Side-chain swaps in a nanobody designed against a Niveispirillum RelE/ParE family toxin

The target was a type II toxin-antitoxin system RelE/ParE family toxin from Niveispirillum sp.

Target sequence: MPITWTAEAIGDLQSIRLYIADFNPAAAEGMARRLLDAAEGLVLFPARGERVAGNRRRLSTVPPYSIYYMLEQEQVVILRVLHDRRDISAL

Starting nanobody, numbered sequentially along the chain: QVQLVESGGGLVQAGGSLRLSCAASGRTFDIFIIGWFRQAPGKEREFVAAIEWDSGTTYYADSVKGRFTISRDNAKNTVYLQMNSLKPEDTAVYYCAARTDPRGTSPRRGFDYWGQGTQVTVSS

Modelled complex:
């Protein structure tokens, strides 16, 4: 099952890399790798993430980040990658 | 404003242990990540360890993994660095530093607040 990343999700991943790389470039690469690997696991197990509002699902296997995605037209669409405590409290 | 005060530095023999403390005060709810950097004479300041204030996620420099442990005591607004199996190359001034991430704005780059530093000297 193919994986598609939205522009927003790609930007989220880049922001996470930049944040960590400011003090620890090796850890930034490690976190990015873990998030990419977790998303790739959805190819085999697309329903692994818990259902959230609407048709979206959340995968929380790489704390403190969650991967938000949906299943559409025989593909996994990665919507966002957000920090559990800071990125979703913007209002 | 956030104020940071380090303590616990000193002279120790190689193989020994020290625990550094960093007491945070002021607008501590603004802290996103807090941690430790060190600077030896003639060298650039380098990252040692950090902990995210709310999530508890920890980061370590490769040179200290397995020997140093960062922790926090939320009730005391204090961060600790437990340093075990100390080596002469760990000799440096250790600085506590914090990065804030004000609500509703883009994340800032770099660490905004710094303590005065505490000397750690490891003799052979």

All structures were modeled, and every effect on binding is a computed estimate that has not been tested by experiment.

The first variant, Y59F+R99G+G110Y, was predicted to lower affinity relative to the starting nanobody, which served as the initial template. It removed a hydroxyl from CDR2, and in CDR3 it deleted a charged side chain and replaced a glycine with an aromatic ring. Neither molecule settled into a reliable pose on the target, so contacts could not explain the decline. The template was kept.

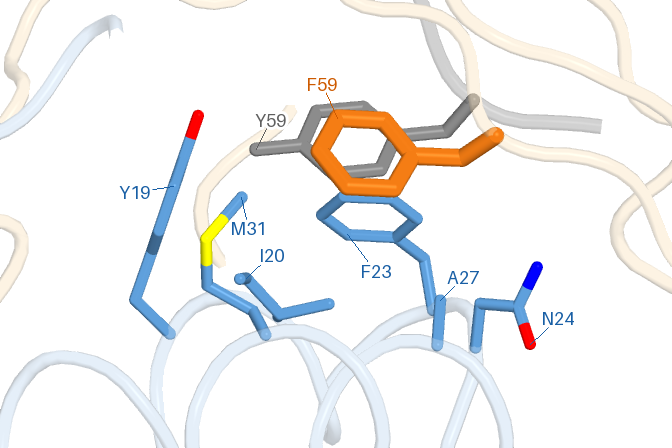
The Y59F site is shown with target Y19, I20, F23, N24, A27 and M31, with the old side chain in gray, the new one in orange and target residues in blue. Here and below, any dashes link polar atoms that lie close in one sampled model; the discussion ignores those that don't recur across predictions.

Introducing F32I in CDR1 gave a large improvement in predicted binding. With F32 the nanobody had no well-defined placement, whereas the variant docked with I32 against target R85. A compact, branched side chain may have fitted beside the aliphatic part of that arginine where a rigid ring could not. This variant became the template.

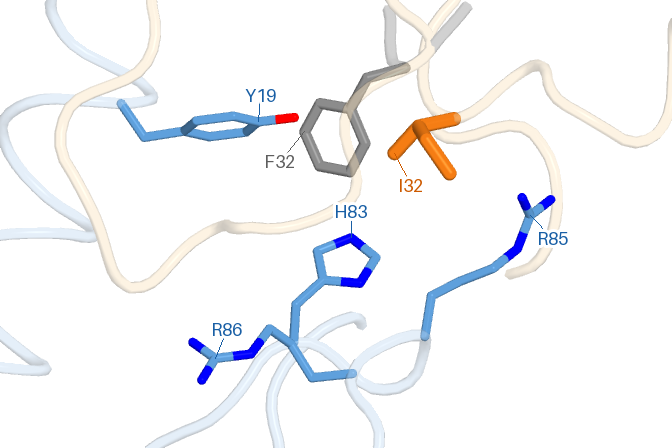
The F32I swap is shown with target Y19, H83, R85 and R86.

With P102F in CDR3, the binder was expected to bind more tightly. P102 had only grazed target H83, R85 and R86, while F102 packed against Y19, H83 and R86. The larger ring probably filled space that proline left open, and its flat face suited aromatic and arginine neighbors. The swap was carried forward.

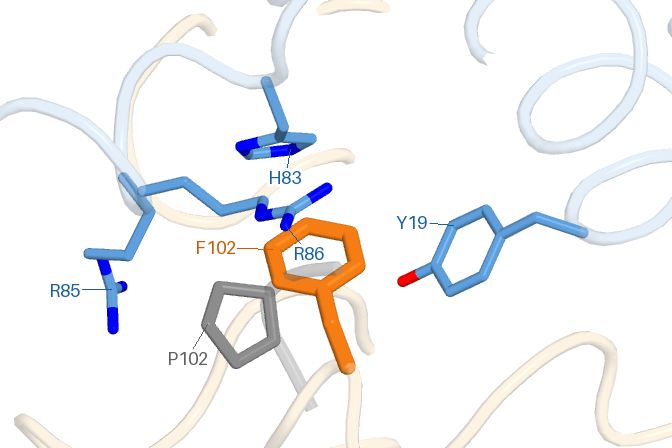
The P102F swap is shown with target Y19, H83, R85 and R86, with the old binder laid onto the new pose.

F111Y, also in CDR3, was likely a major setback for binding. F111 had rested against F23 on a target helix, and the tyrosine variant could no longer be placed with confidence. Since the two residues differ only by a hydroxyl, the site may have lacked either room or a hydrogen-bond partner for that group. F111 was retained.

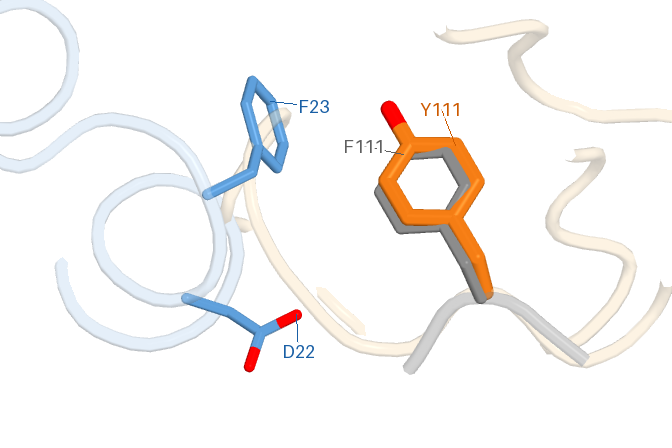
The F111Y swap is shown with target D22 and F23, with the variant laid onto the earlier design's pose.

I31E+W53E+R109A made the nanobody bind the target far worse in the prediction. In the template, the backbone of I31 in CDR1 had hydrogen-bonded to target R85, W53 in CDR2 had brushed the same arginine, and R109 in CDR3 had lightly touched target D22. The variant had no reliable pose. Two new acids near an arginine might have seemed complementary, but they replaced hydrophobic side chains that may have supported the loops. No single swap could be blamed, and all three were dropped.

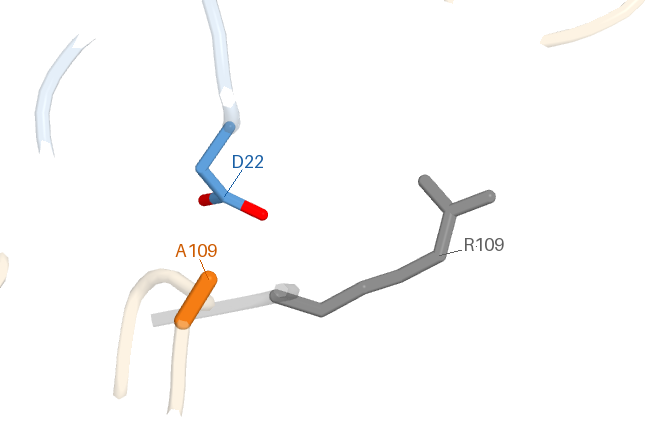
The R109A swap is shown with target D22, with the variant laid onto the earlier design's pose.

Against the template, G110S was predicted to leave binding about the same. The backbone of G110 in CDR3 had formed a hydrogen bond with target D22, whereas S110 made only glancing contact with that residue. The hydrogen bond thus appeared to contribute little, or its loss was offset. The template kept its glycine.

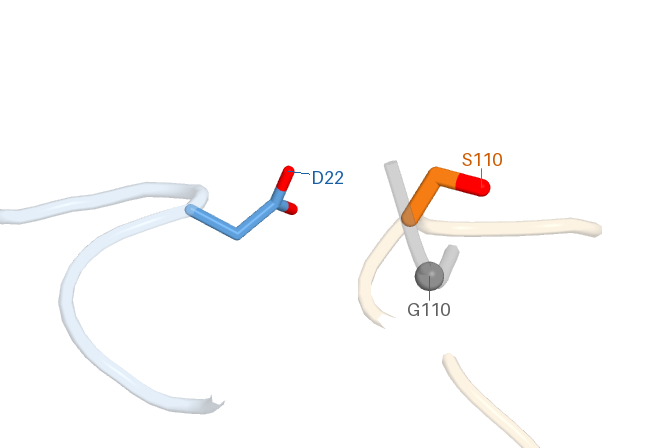
The G110S swap is shown with target D22.

With the template as the baseline, I32F+S55D+F102S sharply lowered predicted affinity. Binder I32 had lain lightly against target Y19, H83 and R85, S55 in CDR2 had packed on target P64, and F102 had packed on Y19, H83 and R86. The variant lost its defined pose. It restored the unfavorable F32, put a charge beside a nonpolar proline and removed the helpful ring at 102, any of which could have contributed. It was discarded.

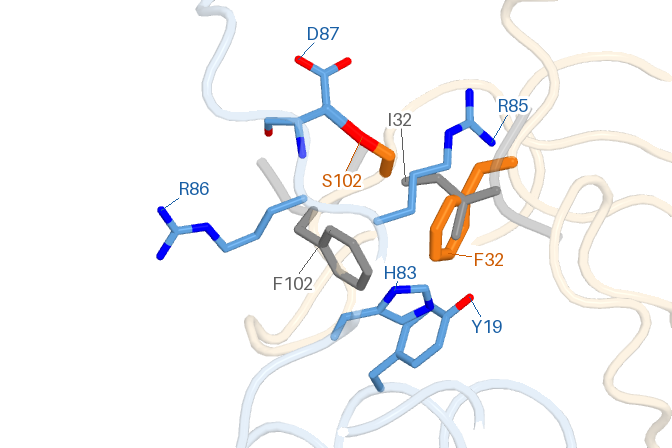
The I32F and F102S swaps are shown with target Y19, H83, R85, R86 and D87.

Introducing I32Y+Y59F+F102Y brought a steep decline in modeled binding. Binder Y59 had packed against I20, F23, A27 and M31, a hydrophobic helical patch on the target, while I32 and F102 lay near target Y19 and H83. No dependable pose remained. A ring at position 32 was a plausible cause, given the earlier result with phenylalanine, but the hydroxyl removed at 59 and the one added at 102 were not tested separately. The template was unchanged.

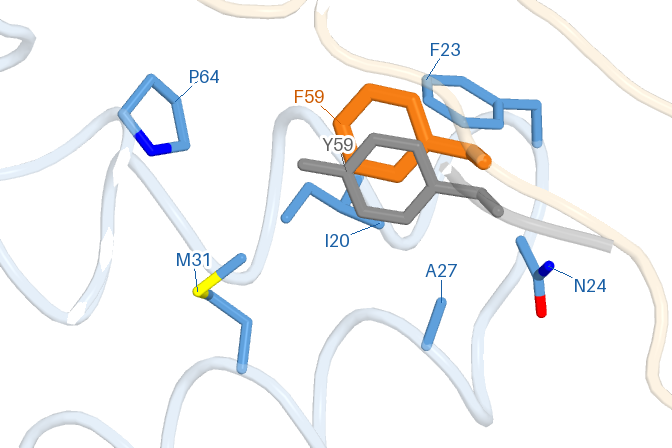
The Y59F swap is shown with target I20, F23, N24, A27, M31 and P64.

With R108G in CDR3, the nanobody was expected to bind more tightly. R108 had made no persistent contact with the target, whereas the backbone of G108 hydrogen-bonded to target D22, including a main-chain to main-chain bond. Elsewhere, binder D54 came to pack against target R85. Glycine can adopt backbone angles that other residues disfavor, which may have let the loop approach D22 in this template. The variant became the new template.

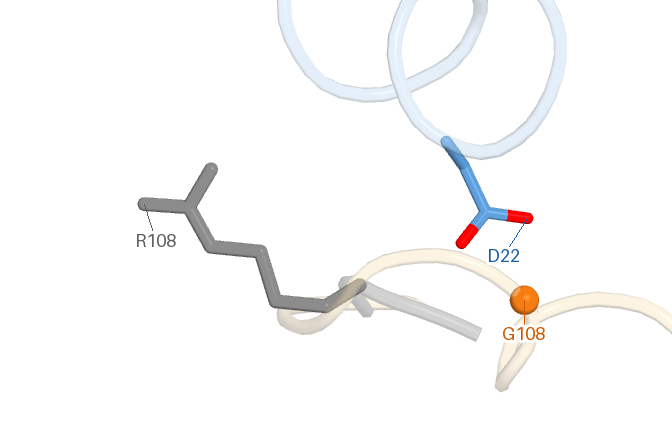
The R108G swap is shown with target D22, with the old binder laid onto the new pose.

R99Y in CDR3 was likely a severe setback for affinity. R99 had formed a salt bridge with target D22, donated a hydrogen bond to the backbone of target Y19 and packed against that residue. With tyrosine, the model found no convincing placement. An aromatic ring could offer packing, but presumably could not replace the charge, reach and hydrogen-bond donors of arginine. R99 was retained.

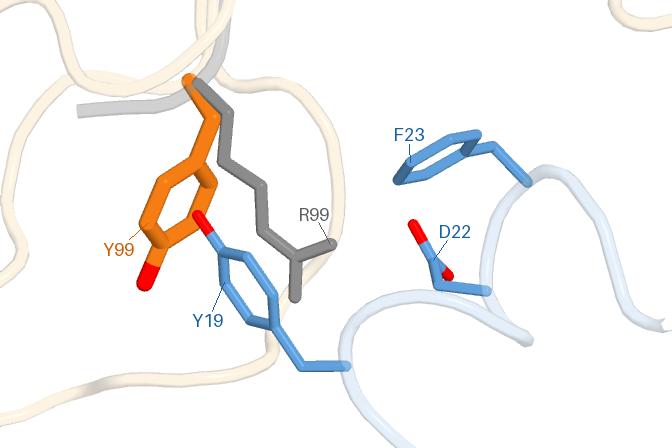
The R99Y swap is shown with target Y19, D22 and F23, with the variant laid onto the earlier design's pose.

F29S+I33L+T100R made the nanobody bind better, as modeled. The direct contacts of the swapped residues scarcely changed. In CDR1, S29 kept the backbone hydrogen bond that F29 had made to target R85, and L33 packed on target F23 as I33 had. In CDR3, neither T100 nor R100 engaged the target steadily. The gains lay next door, where binder I32 now packed on R85 and binder D101 formed a salt bridge with it. This suggested a subtle resettling of the loops, which could not be credited to any one swap. All three were carried forward.

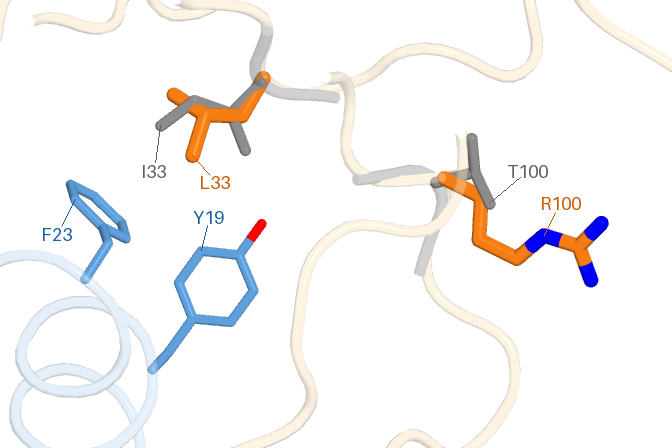
The I33L and T100R swaps are shown with target Y19 and F23.

Against this template, L33F was predicted to leave the nanobody a much poorer binder. L33 had packed against target F23, and the variant had no trustworthy pose. Although two phenylalanines can pack well together, a space that accepted isoleucine or leucine was probably too tight for a ring. The swap was rejected.

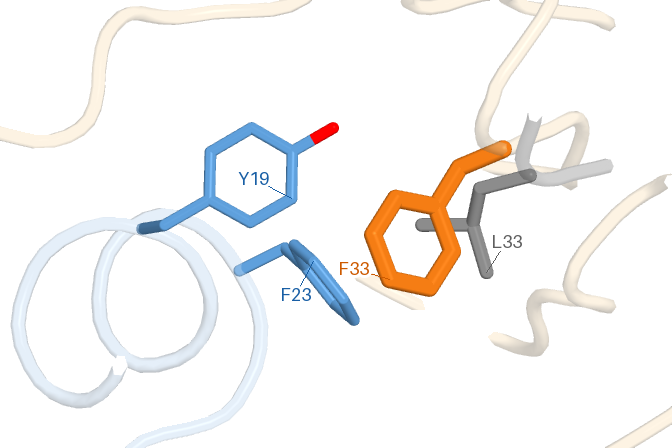
The L33F swap is shown with target Y19 and F23.

Relative to the template, I32R greatly lowered computed affinity. The packing of I32 against target R85 disappeared along with the defined pose. Arginine would have put a positive charge beside another, although neutral phenylalanine had also fared badly here, so excess size was the simpler common explanation. I32 stayed in place.

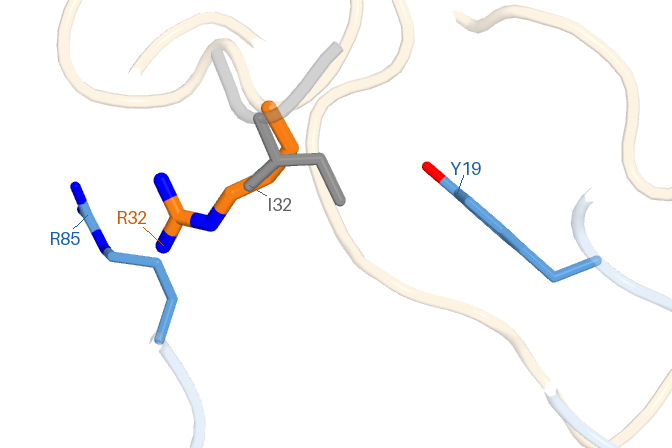
The I32R swap is shown with target Y19 and R85.

Introducing L33A produced a large decline in predicted binding. Where leucine had reached target F23, alanine offered only a methyl group, and the variant could not be docked reliably. It probably left a gap at the interface. Together with L33F, this pointed to a narrow size preference at position 33, and leucine was kept.

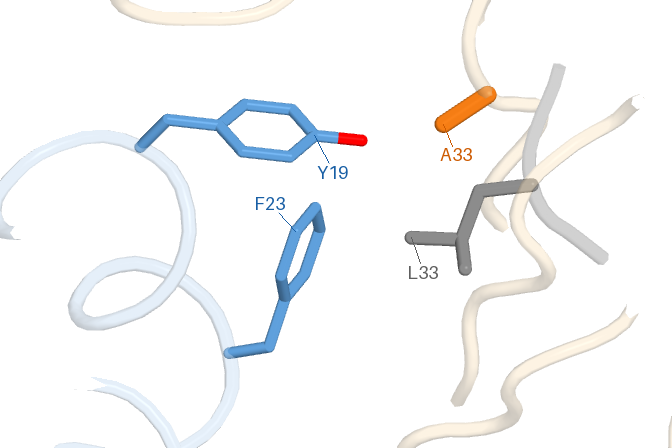
The L33A swap is shown with target Y19 and F23.

With E52Q+S55A+F111A, the binder was expected to bind far less tightly. E52 in CDR2 had hydrogen-bonded to target H83 and, like S55, had packed on target P64, while F111 had packed on target F23. The variant lacked a credible pose. Loss of the ring at 111 was a reasonable suspect, given that position's sensitivity to tyrosine, but removing the charge at 52 or the hydroxyl at 55 could also have mattered. None of the swaps was adopted.

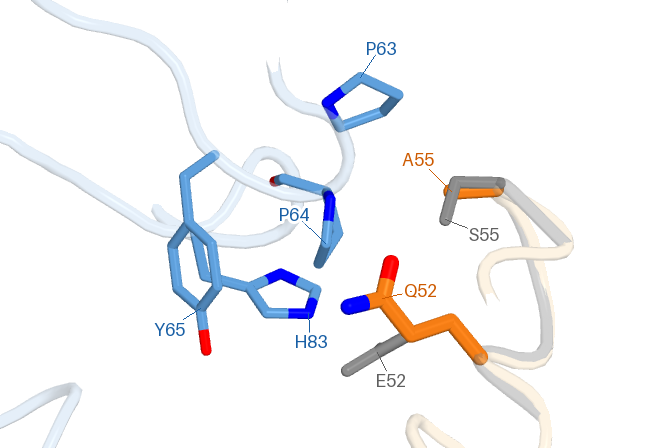
The E52Q and S55A swaps are shown with target P63, P64, Y65 and H83, with the variant laid onto the earlier design's pose.

G108R, which reversed an earlier swap, was likely a wash for binding. In this template G108 no longer held a steady contact with the target, and the restored arginine only skimmed target Y19. The earlier advantage of glycine therefore seemed to depend on the surrounding sequence, perhaps fading once its hydrogen bonds to D22 had lapsed. The template was kept.

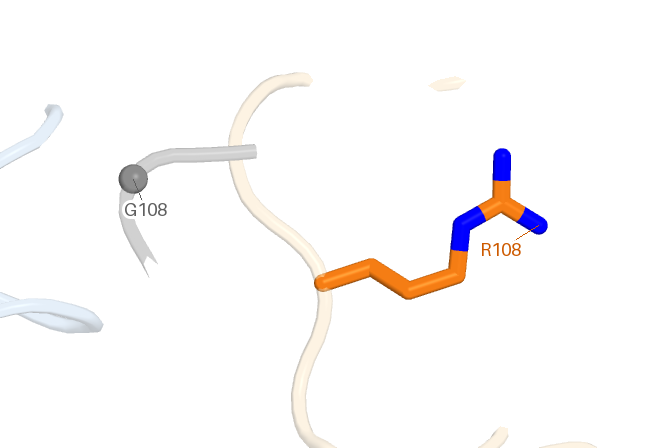
The G108R swap is shown with the old binder laid onto the new pose and no target residue close enough to be drawn.

The best design overall carried F29S+F32I+I33L+T100R+P102F+R108G. It had a confidently modeled interface and was predicted to bind far better than the starting nanobody.

Final nanobody sequence: QVQLVESGGGLVQAGGSLRLSCAASGRTSDIILIGWFRQAPGKEREFVAAIEWDSGTTYYADSVKGRFTISRDNAKNTVYLQMNSLKPEDTAVYYCAARRDFRGTSPGRGFDYWGQGTQVTVSS

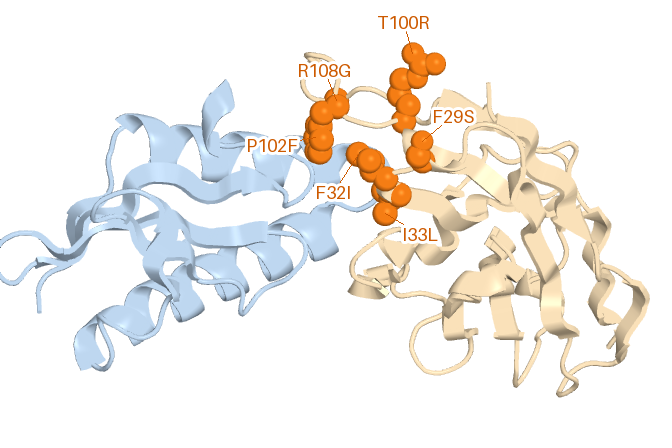
The whole final complex is shown with the target in pale blue, the binder in pale orange and the side chains that differ from the start as orange spheres.

The predictions favored a binder that covered the target's helical face around F23 with closely fitted hydrophobic side chains. That meant a medium aliphatic residue, leucine or isoleucine, at binder position 33 and phenylalanine at 111. Binder Y59 and framework F47 extended this cover, and the backbone of framework Y60 hydrogen-bonded to target N24, although these positions were not tested individually. Beside this patch, arginine was favored at 99, where it paired with target D22 and held Y19.

Around target R85, the predictions favored compact isoleucine at binder position 32 and phenylalanine at 102, whose ring also met target Y19, H83 and R86. In the final model, R85 made salt bridges with binder D54 and D101 and hydrogen bonds with the backbone at 29 and 31. Binder E52, S55 and T57 covered target P64, with E52 also bonding to H83, though their separate contributions remained unresolved.

The models argued against rings or a long positive side chain at 32, a ring or a very small residue at 33, and tyrosine at 99 or 111. Positions 108 and 110 appeared more forgiving, with any benefit of glycine at 108 depending on the rest of the design.